Biochemist: The target is bS18, a protein of the bacterial small ribosomal subunit, and the binder is a nanobody.

Target sequence: MTYRSGKTRKSTQNNAEKKNKEKPMNNCFFCSQNYEEIDYKDVNLLRRFTSGQAKIIDPRYTRTCAKHQRQLANAIKRARFLALLPFVRR

Starting nanobody: QVQLQESGGGLVQAGGSLRLSCAASGFTITTYFMGWYRQAPGKEREFVAAIVGPRDLQYADSVKGRFTISRDNAKNTVYLQMNSLKPEDTAVYYCAAGPQDSGDTTIYWGQGTQVTVSS

Predicted complex (target, then binder):
Amino acid sequence: MTYRSGKTRKSTQNNAEKKNKEKPMNNCFFCSQNYEEIDYKDVNLLRRFTSGQAKIIDPRYTRTCAKHQRQLANAIKRARFLALLPFVRR
Amino acid sequence: QVQLQESGGGLVQAGGSLRLSCAASGFTITTYFMGWYRQAPGKEREFVAAIVGPRDLQYADSVKGRFTISRDNAKNTVYLQMNSLKPEDTAVYYCAAGPQDSGDTTIYWGQGTQVTVSS
Repeated sequence: MTYRSGKTRKSTQNNAEKKNKEKPMNNCFFCSQNYEEIDYKDVNLLRRFTSGQAKIIDPRYTRTCAKHQRQLANAIKRARFLALLPFVRR
Repeated sequence: QVQLQESGGGLVQAGGSLRLSCAASGFTITTYFMGWYRQAPGKEREFVAAIVGPRDLQYADSVKGRFTISRDNAKNTVYLQMNSLKPEDTAVYYCAAGPQDSGDTTIYWGQGTQVTVSS
């Protein structure tokens, strides 16, 4: 059963992510596409959420909920270590 | 203080094997991404292999099937088994460590160990 935008967050957060204080955004790209997790190997996807300076874009501009923003940051960190994405250029 | 010490490099003929070791101190390797990079003369440092999760091992396409990364948590050491070596594998090999769960984006590097593969 799918939880309306918040239910998947609730069922997956009980064990590990209970400290997330922000509500998921109903218009979150990752929520609307039913992402359960973000694949760090999907470089084209990750690049859409990094700036020209390779910084992770502020979630207010990308409409990324707190849960998925954390997953995105983790995926980007892995991708950088694997040389799939550049580090911040400043 | 984070320190990485590579060993096991040397001269080997094409088709041969070497095992590199990276002894880590100042941190527990299971709390870091651990990996190997290499740099040939006149080229940029390039990714070789990494452990980025408990069962998540990643390899550059050029080494898949020939190289194997592993670790021994009791010895706090990461290994790179290099088989079927080719002259194009000649490079200085660097151990790399990056924190998994901090805001710290620093990559810590060892001093490197030379691998030379002769034809």

Where do they meet?

Structural biologist: At a mostly helical site, where target F81 and L82 lie beside the basic K77 and R78, with Y40 and F87 on loops. Numbering is sequential along each chain. All structures and binding effects here are computed, not measured.

Biochemist: In the first trial, could F33→Y with T105→H boost the binder's affinity?

Structural biologist: Yes, predicted binding improves, and this becomes the baseline, the design that new mutations build on. In CDR1, either ring at 33 rests against target K77, R78 and F81. In CDR3, T105 only grazes target F87, whereas histidine lies against K77 and hydrogen-bonds to R80. Binder P99 also gains a backbone hydrogen bond to target K77. This trial alone cannot divide the credit.

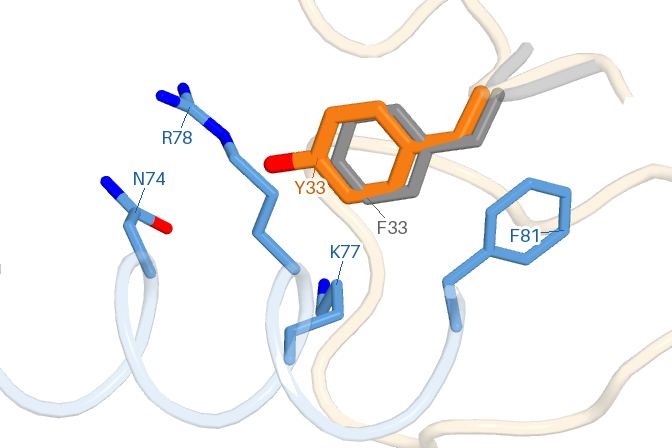
F33→Y beside target N74, K77, R78 and F81, with the old side chain gray, the new one orange and target residues blue. Each close-up shows one of several predicted models, with close polar atoms joined by dashes; the text goes by what most predictions agree on, which may be fewer bonds.

Biochemist: How do you rate M34→W with Q58→W?

Structural biologist: Harmful, by prediction, so the baseline stays. Position 34 hardly reaches target F81 either way. In CDR2, W58 spreads over target Y40, K41, L82 and L84 but loses glutamine's hydrogen bond to Y40. Binder P99 loses its bond too. Either mutation could be responsible.

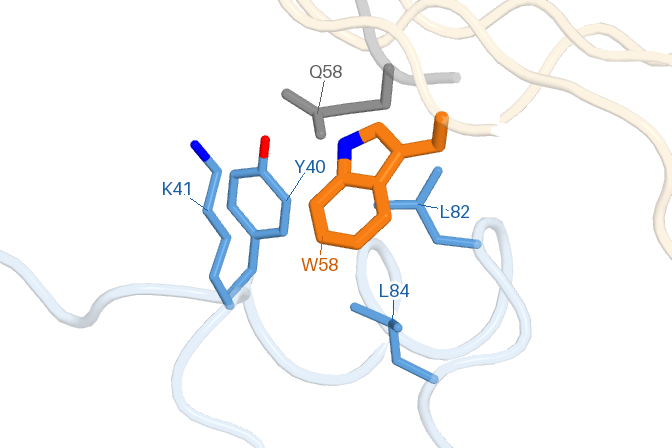
Q58→W beside target Y40, K41, L82 and L84.

Biochemist: Does G103→P improve or worsen binding?

Structural biologist: Neither; it looks neutral in the predictions and is not kept. Both glycine and proline at this CDR3 position merely brush target K77.

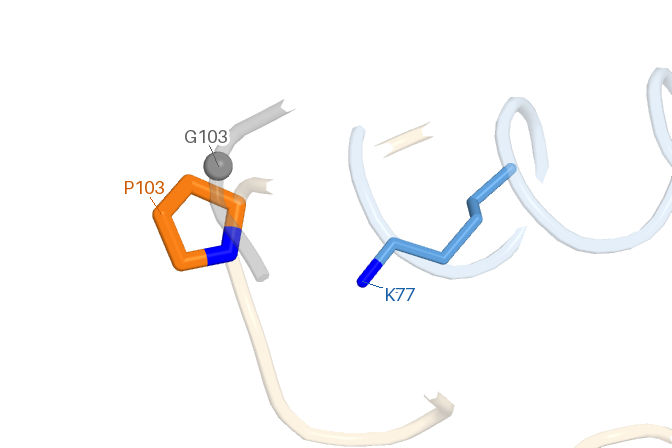
G103→P beside target K77.

Biochemist: Would the nanobody bind better or worse after V52→I?

Structural biologist: Predicted binding is similar, so valine stays. In CDR2, valine contacts target R78, F81 and L82, with a backbone hydrogen bond to R78. Isoleucine trades that bond and F81 for contact with Y40, perhaps an even exchange.

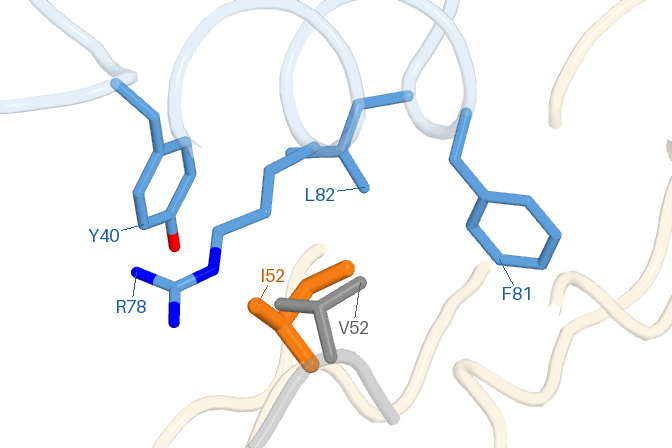
V52→I beside target Y40, R78, F81 and L82.

Biochemist: With M34→F, would the complex be more or less stable?

Structural biologist: Far less stable, as computed, so methionine stays. M34 scarcely meets target F81, and the variant has no reliable placement on the target. Contacts don't explain this, though the position usually faces a nanobody's core, where a rigid ring might disturb CDR1.

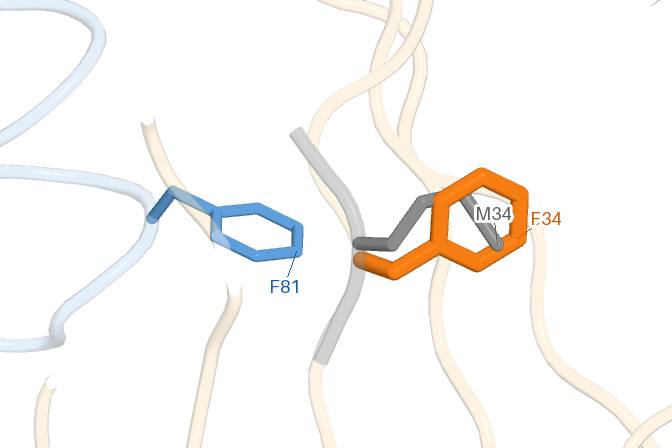
M34→F beside target F81.

Biochemist: Could G98→M strengthen binding?

Structural biologist: Yes, it is predicted to, and it joins the baseline. This CDR3 glycine hardly reaches target F81, while methionine settles against K77, F81 and F87. Its flexible, nonpolar chain plausibly fills unused space beside the aromatic rings.

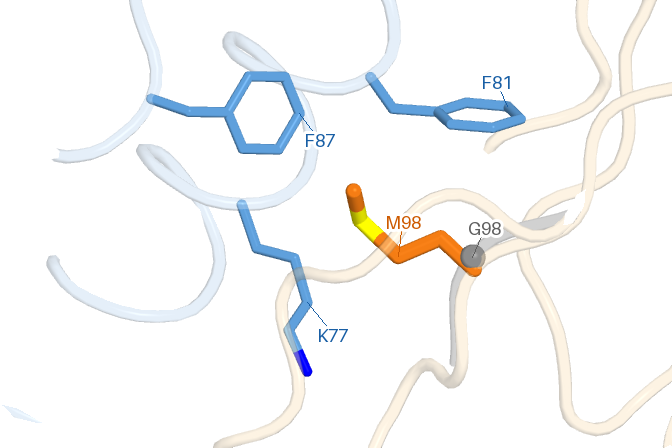
G98→M beside target K77, F81 and F87.

Biochemist: What is your rating of V52→Q?

Structural biologist: Very harmful in the predictions, so it is dropped. Of valine's target partners R78, F81 and L82, glutamine keeps only L82, and binder Y33 loses target K77. A polar amide seems ill suited to this largely nonpolar spot.

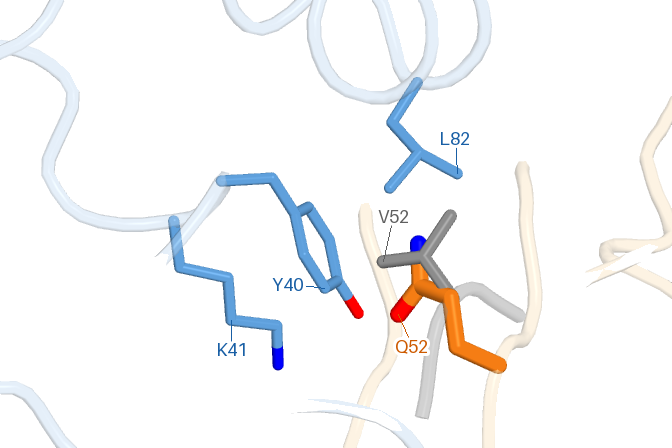
V52→Q, with the designs superimposed, beside target Y40, K41 and L82.

Biochemist: Can you tell me whether Y33→K helps or hurts?

Structural biologist: It greatly worsens predicted binding, so tyrosine stays. The ring lies against target K77, R78 and F81, but with lysine no trustworthy arrangement emerges. Losing that flat surface and placing a positive charge beside basic residues probably both hurt.

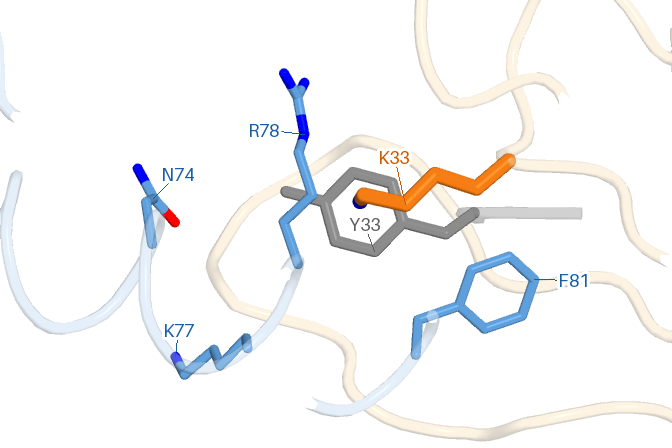
Y33→K beside target N74, K77, R78 and F81.

Biochemist: Would binding be better or worse after G35→I?

Structural biologist: Far worse, the predictions suggest, and glycine is retained. This CDR1 residue only skims target F81, and the variant cannot be placed with confidence. There may be no room for a branched side chain.

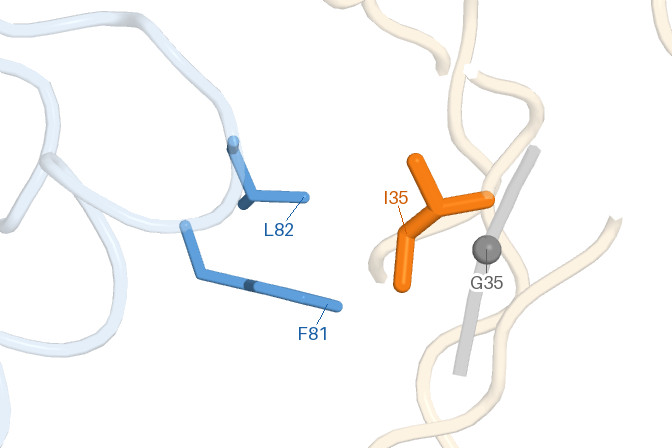
G35→I beside target F81 and L82.

Biochemist: If D104→Q went in, would the complex be more or less stable?

Structural biologist: More stable, as modelled, and it enters the baseline. Both residues make a backbone hydrogen bond from CDR3 to target K77, so the contacts leave the gain unexplained.

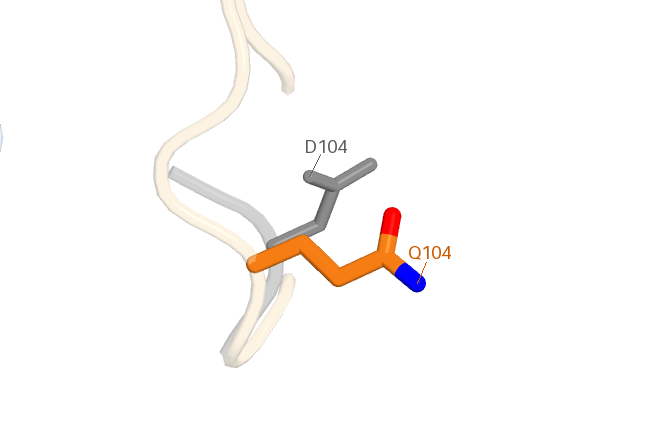
D104→Q in close-up.

Biochemist: Could A50→I with S102→D raise affinity?

Structural biologist: No, predicted binding falls sharply, and neither is kept. In the baseline, CDR2's A50 sits against target F81, and CDR3's S102 makes a backbone hydrogen bond to target K77. The variant has no dependable binding geometry. Isoleucine might crowd F81, but the mutations aren't separated.

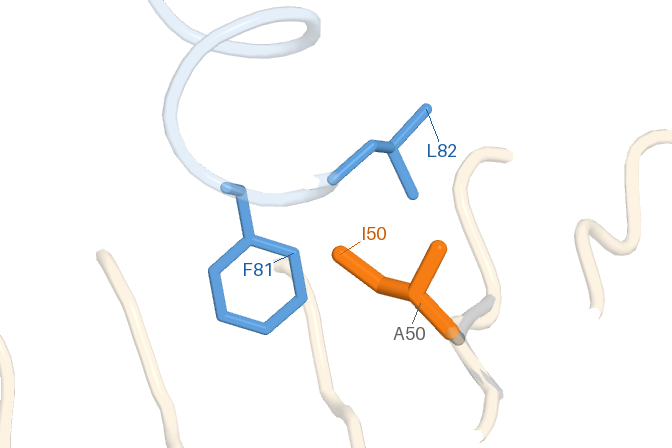
A50→I, with the designs superimposed, beside target F81 and L82.

Biochemist: How would you rate the reversion H105→T?

Structural biologist: Harmful, as computed, so histidine stays. It contacts target K77, R80 and F87 and hydrogen-bonds to R80, while threonine keeps only F87. This supports a role for histidine in the first trial's gain.

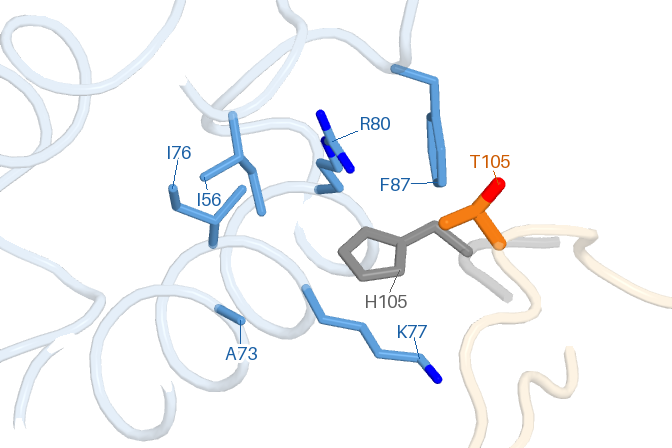
H105→T beside target residues including K77, R80 and F87.

Biochemist: And does H105→Y improve or worsen binding?

Structural biologist: It worsens predicted binding and is dropped. Tyrosine still meets target K77, R80 and F87, but the hydrogen bond to R80 disappears, as does binder Q100's backbone bond to K77. Both replacements for histidine lose the R80 bond, suggesting that it matters.

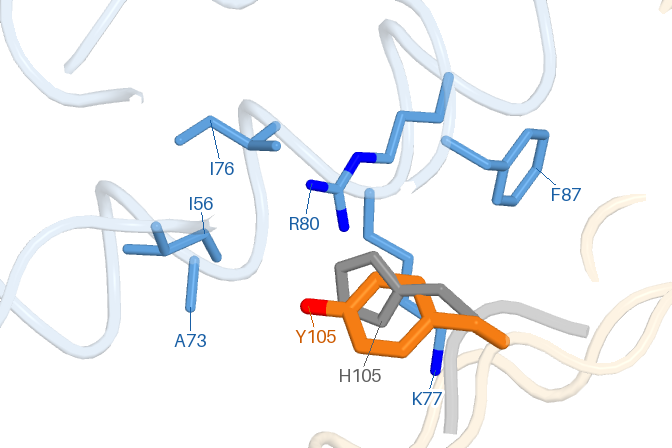
H105→Y beside target residues including K77, R80 and F87.

Biochemist: Would the binder do better or worse with D56→Y?

Structural biologist: Worse, by prediction, so this CDR2 aspartate stays. It touches and hydrogen-bonds to target Y40; tyrosine touches Y40 and R78 without that bond. Binder V52 gains a backbone bond to target R78 and contact with F81, and binder Q58 now leans on Y40. Apparently these additions don't compensate for losing aspartate's bond or charge.

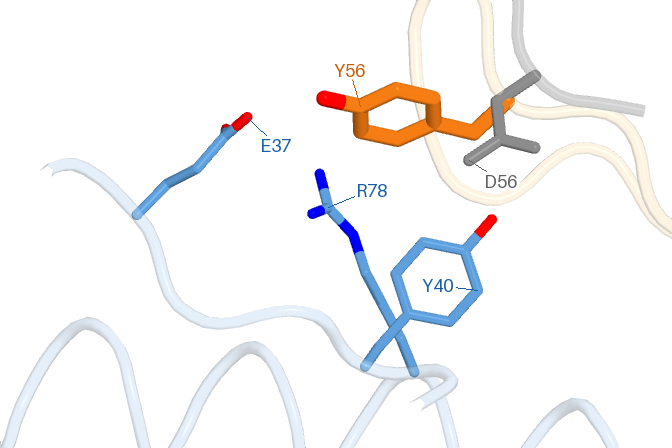
D56→Y beside target E37, Y40 and R78.

Biochemist: Would M98→E make the complex more or less stable?

Structural biologist: Much less stable in the predictions, so methionine remains. Glutamate keeps target K77 and F81 but loses F87, and binder Q100 loses its backbone bond to K77. Burying a charge beside aromatic rings probably costs more than the nearby lysine repays.

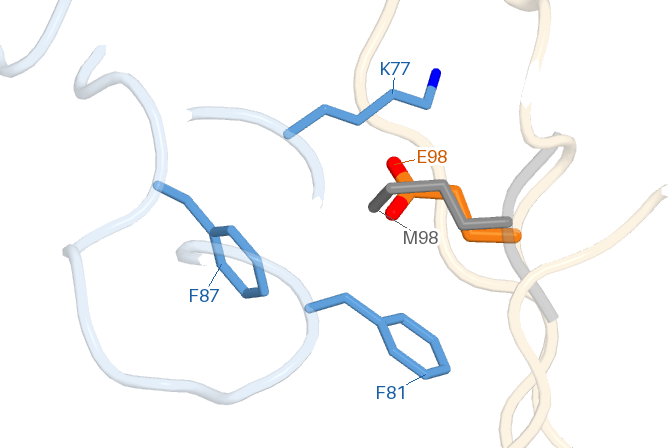
M98→E beside target K77, F81 and F87.

Biochemist: Could Y33→F with M34→F boost binding?

Structural biologist: No, binding is expected to weaken, and the baseline holds. Position 33 keeps target K77, R78 and F81, while 34 still only grazes F81. Binder V52 even gains contact with F81 and a backbone bond to R78. Contacts don't explain the decline, but the earlier M34→F trial casts suspicion on that mutation.

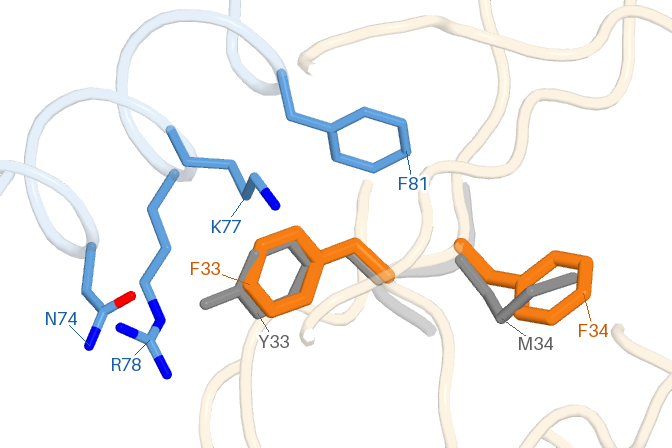
Y33→F and M34→F beside target N74, K77, R78 and F81.

Biochemist: How do V52→I and R55→S rate together?

Structural biologist: Neutral, as modelled, and neither is kept. Isoleucine adds target Y40 to valine's contacts with R78 and L82. Neither arginine nor serine at CDR2 position 55 engages the target consistently.

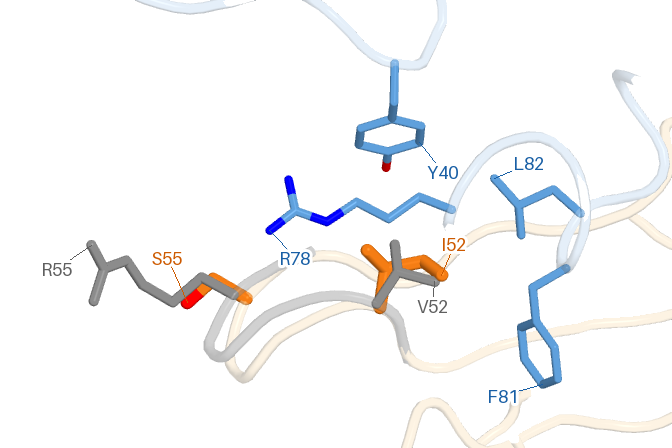
V52→I and R55→S beside target Y40, R78, F81 and L82.

Biochemist: Does A96→D with I107→L improve or worsen binding?

Structural biologist: It worsens predicted binding greatly, so both CDR3 mutations are dropped. Aspartate meets target F81 as alanine does, while leucine keeps F81 but loses F87. Binder V52 gains contact with F81. A charge against that ring is a plausible cause, although leucine could contribute.

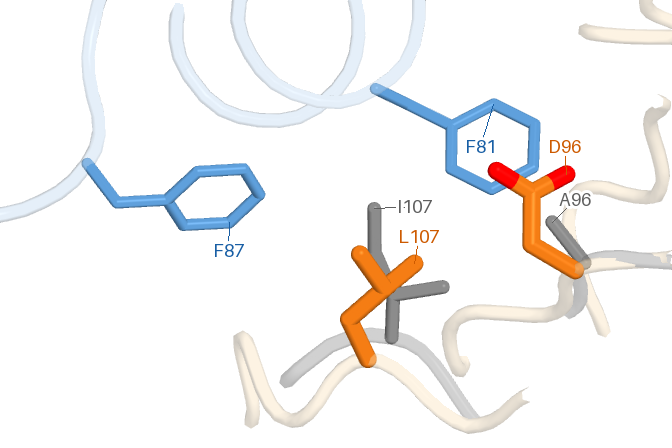
A96→D and I107→L beside target F81 and F87.

Biochemist: Would binding be better or worse after Y33→F alone?

Structural biologist: Neither; it is predicted to be similar, so tyrosine stays. Both rings contact target K77, R78 and F81. Binder V52 gains a backbone bond to R78, while binder Q100 loses its bond to K77. The hydroxyl looks dispensable, which points to T105→H for the first gain and to M34→F for the decline when paired with Y33→F.

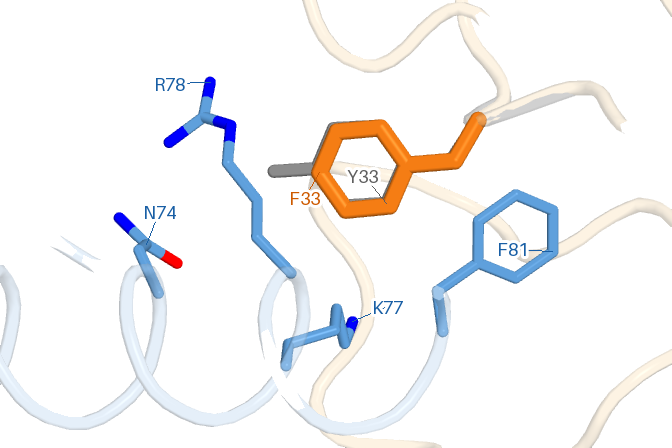
Y33→F beside target N74, K77, R78 and F81.

Biochemist: Which design is best overall?

Structural biologist: The one carrying F33→Y, G98→M, D104→Q and T105→H. Its predicted binding is far better than the starting design's, with moderate confidence in the modelled interface.

Final nanobody: QVQLQESGGGLVQAGGSLRLSCAASGFTITTYYMGWYRQAPGKEREFVAAIVGPRDLQYADSVKGRFTISRDNAKNTVYLQMNSLKPEDTAVYYCAAMPQDSGQHTIYWGQGTQVTVSS

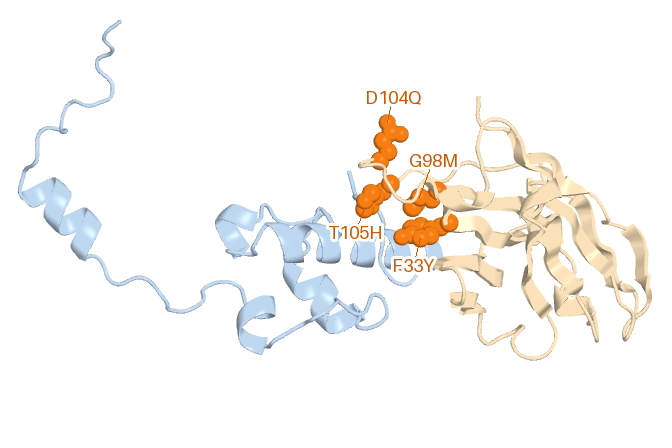
The whole final complex, with the target pale blue, the binder pale orange and side chains that differ from the start as orange spheres.

Biochemist: So what does this target want from a binder?

Structural biologist: The predictions favor nonpolar cover for target F81, L82 and F87. The binder supplies an aromatic ring at 33, methionine at 98, valine or isoleucine at 52, and F47, A50, A96 and I107.

They also favor hydrogen bonds around that patch: binder H105 to target R80, binder D56 and Q58 to target Y40, and binder Y37 to the backbone of target F81. Binder P99, Q100, S102 and Q104 hold target K77 through backbone bonds, with glutamine preferred to aspartate at 104.

They argue against lysine at binder position 33, glutamine at 52, glutamate at 98 and possibly aspartate at 96, as well as extra bulk at 34 or 35. Larger rings that add contact at the cost of a hydrogen bond also look best avoided.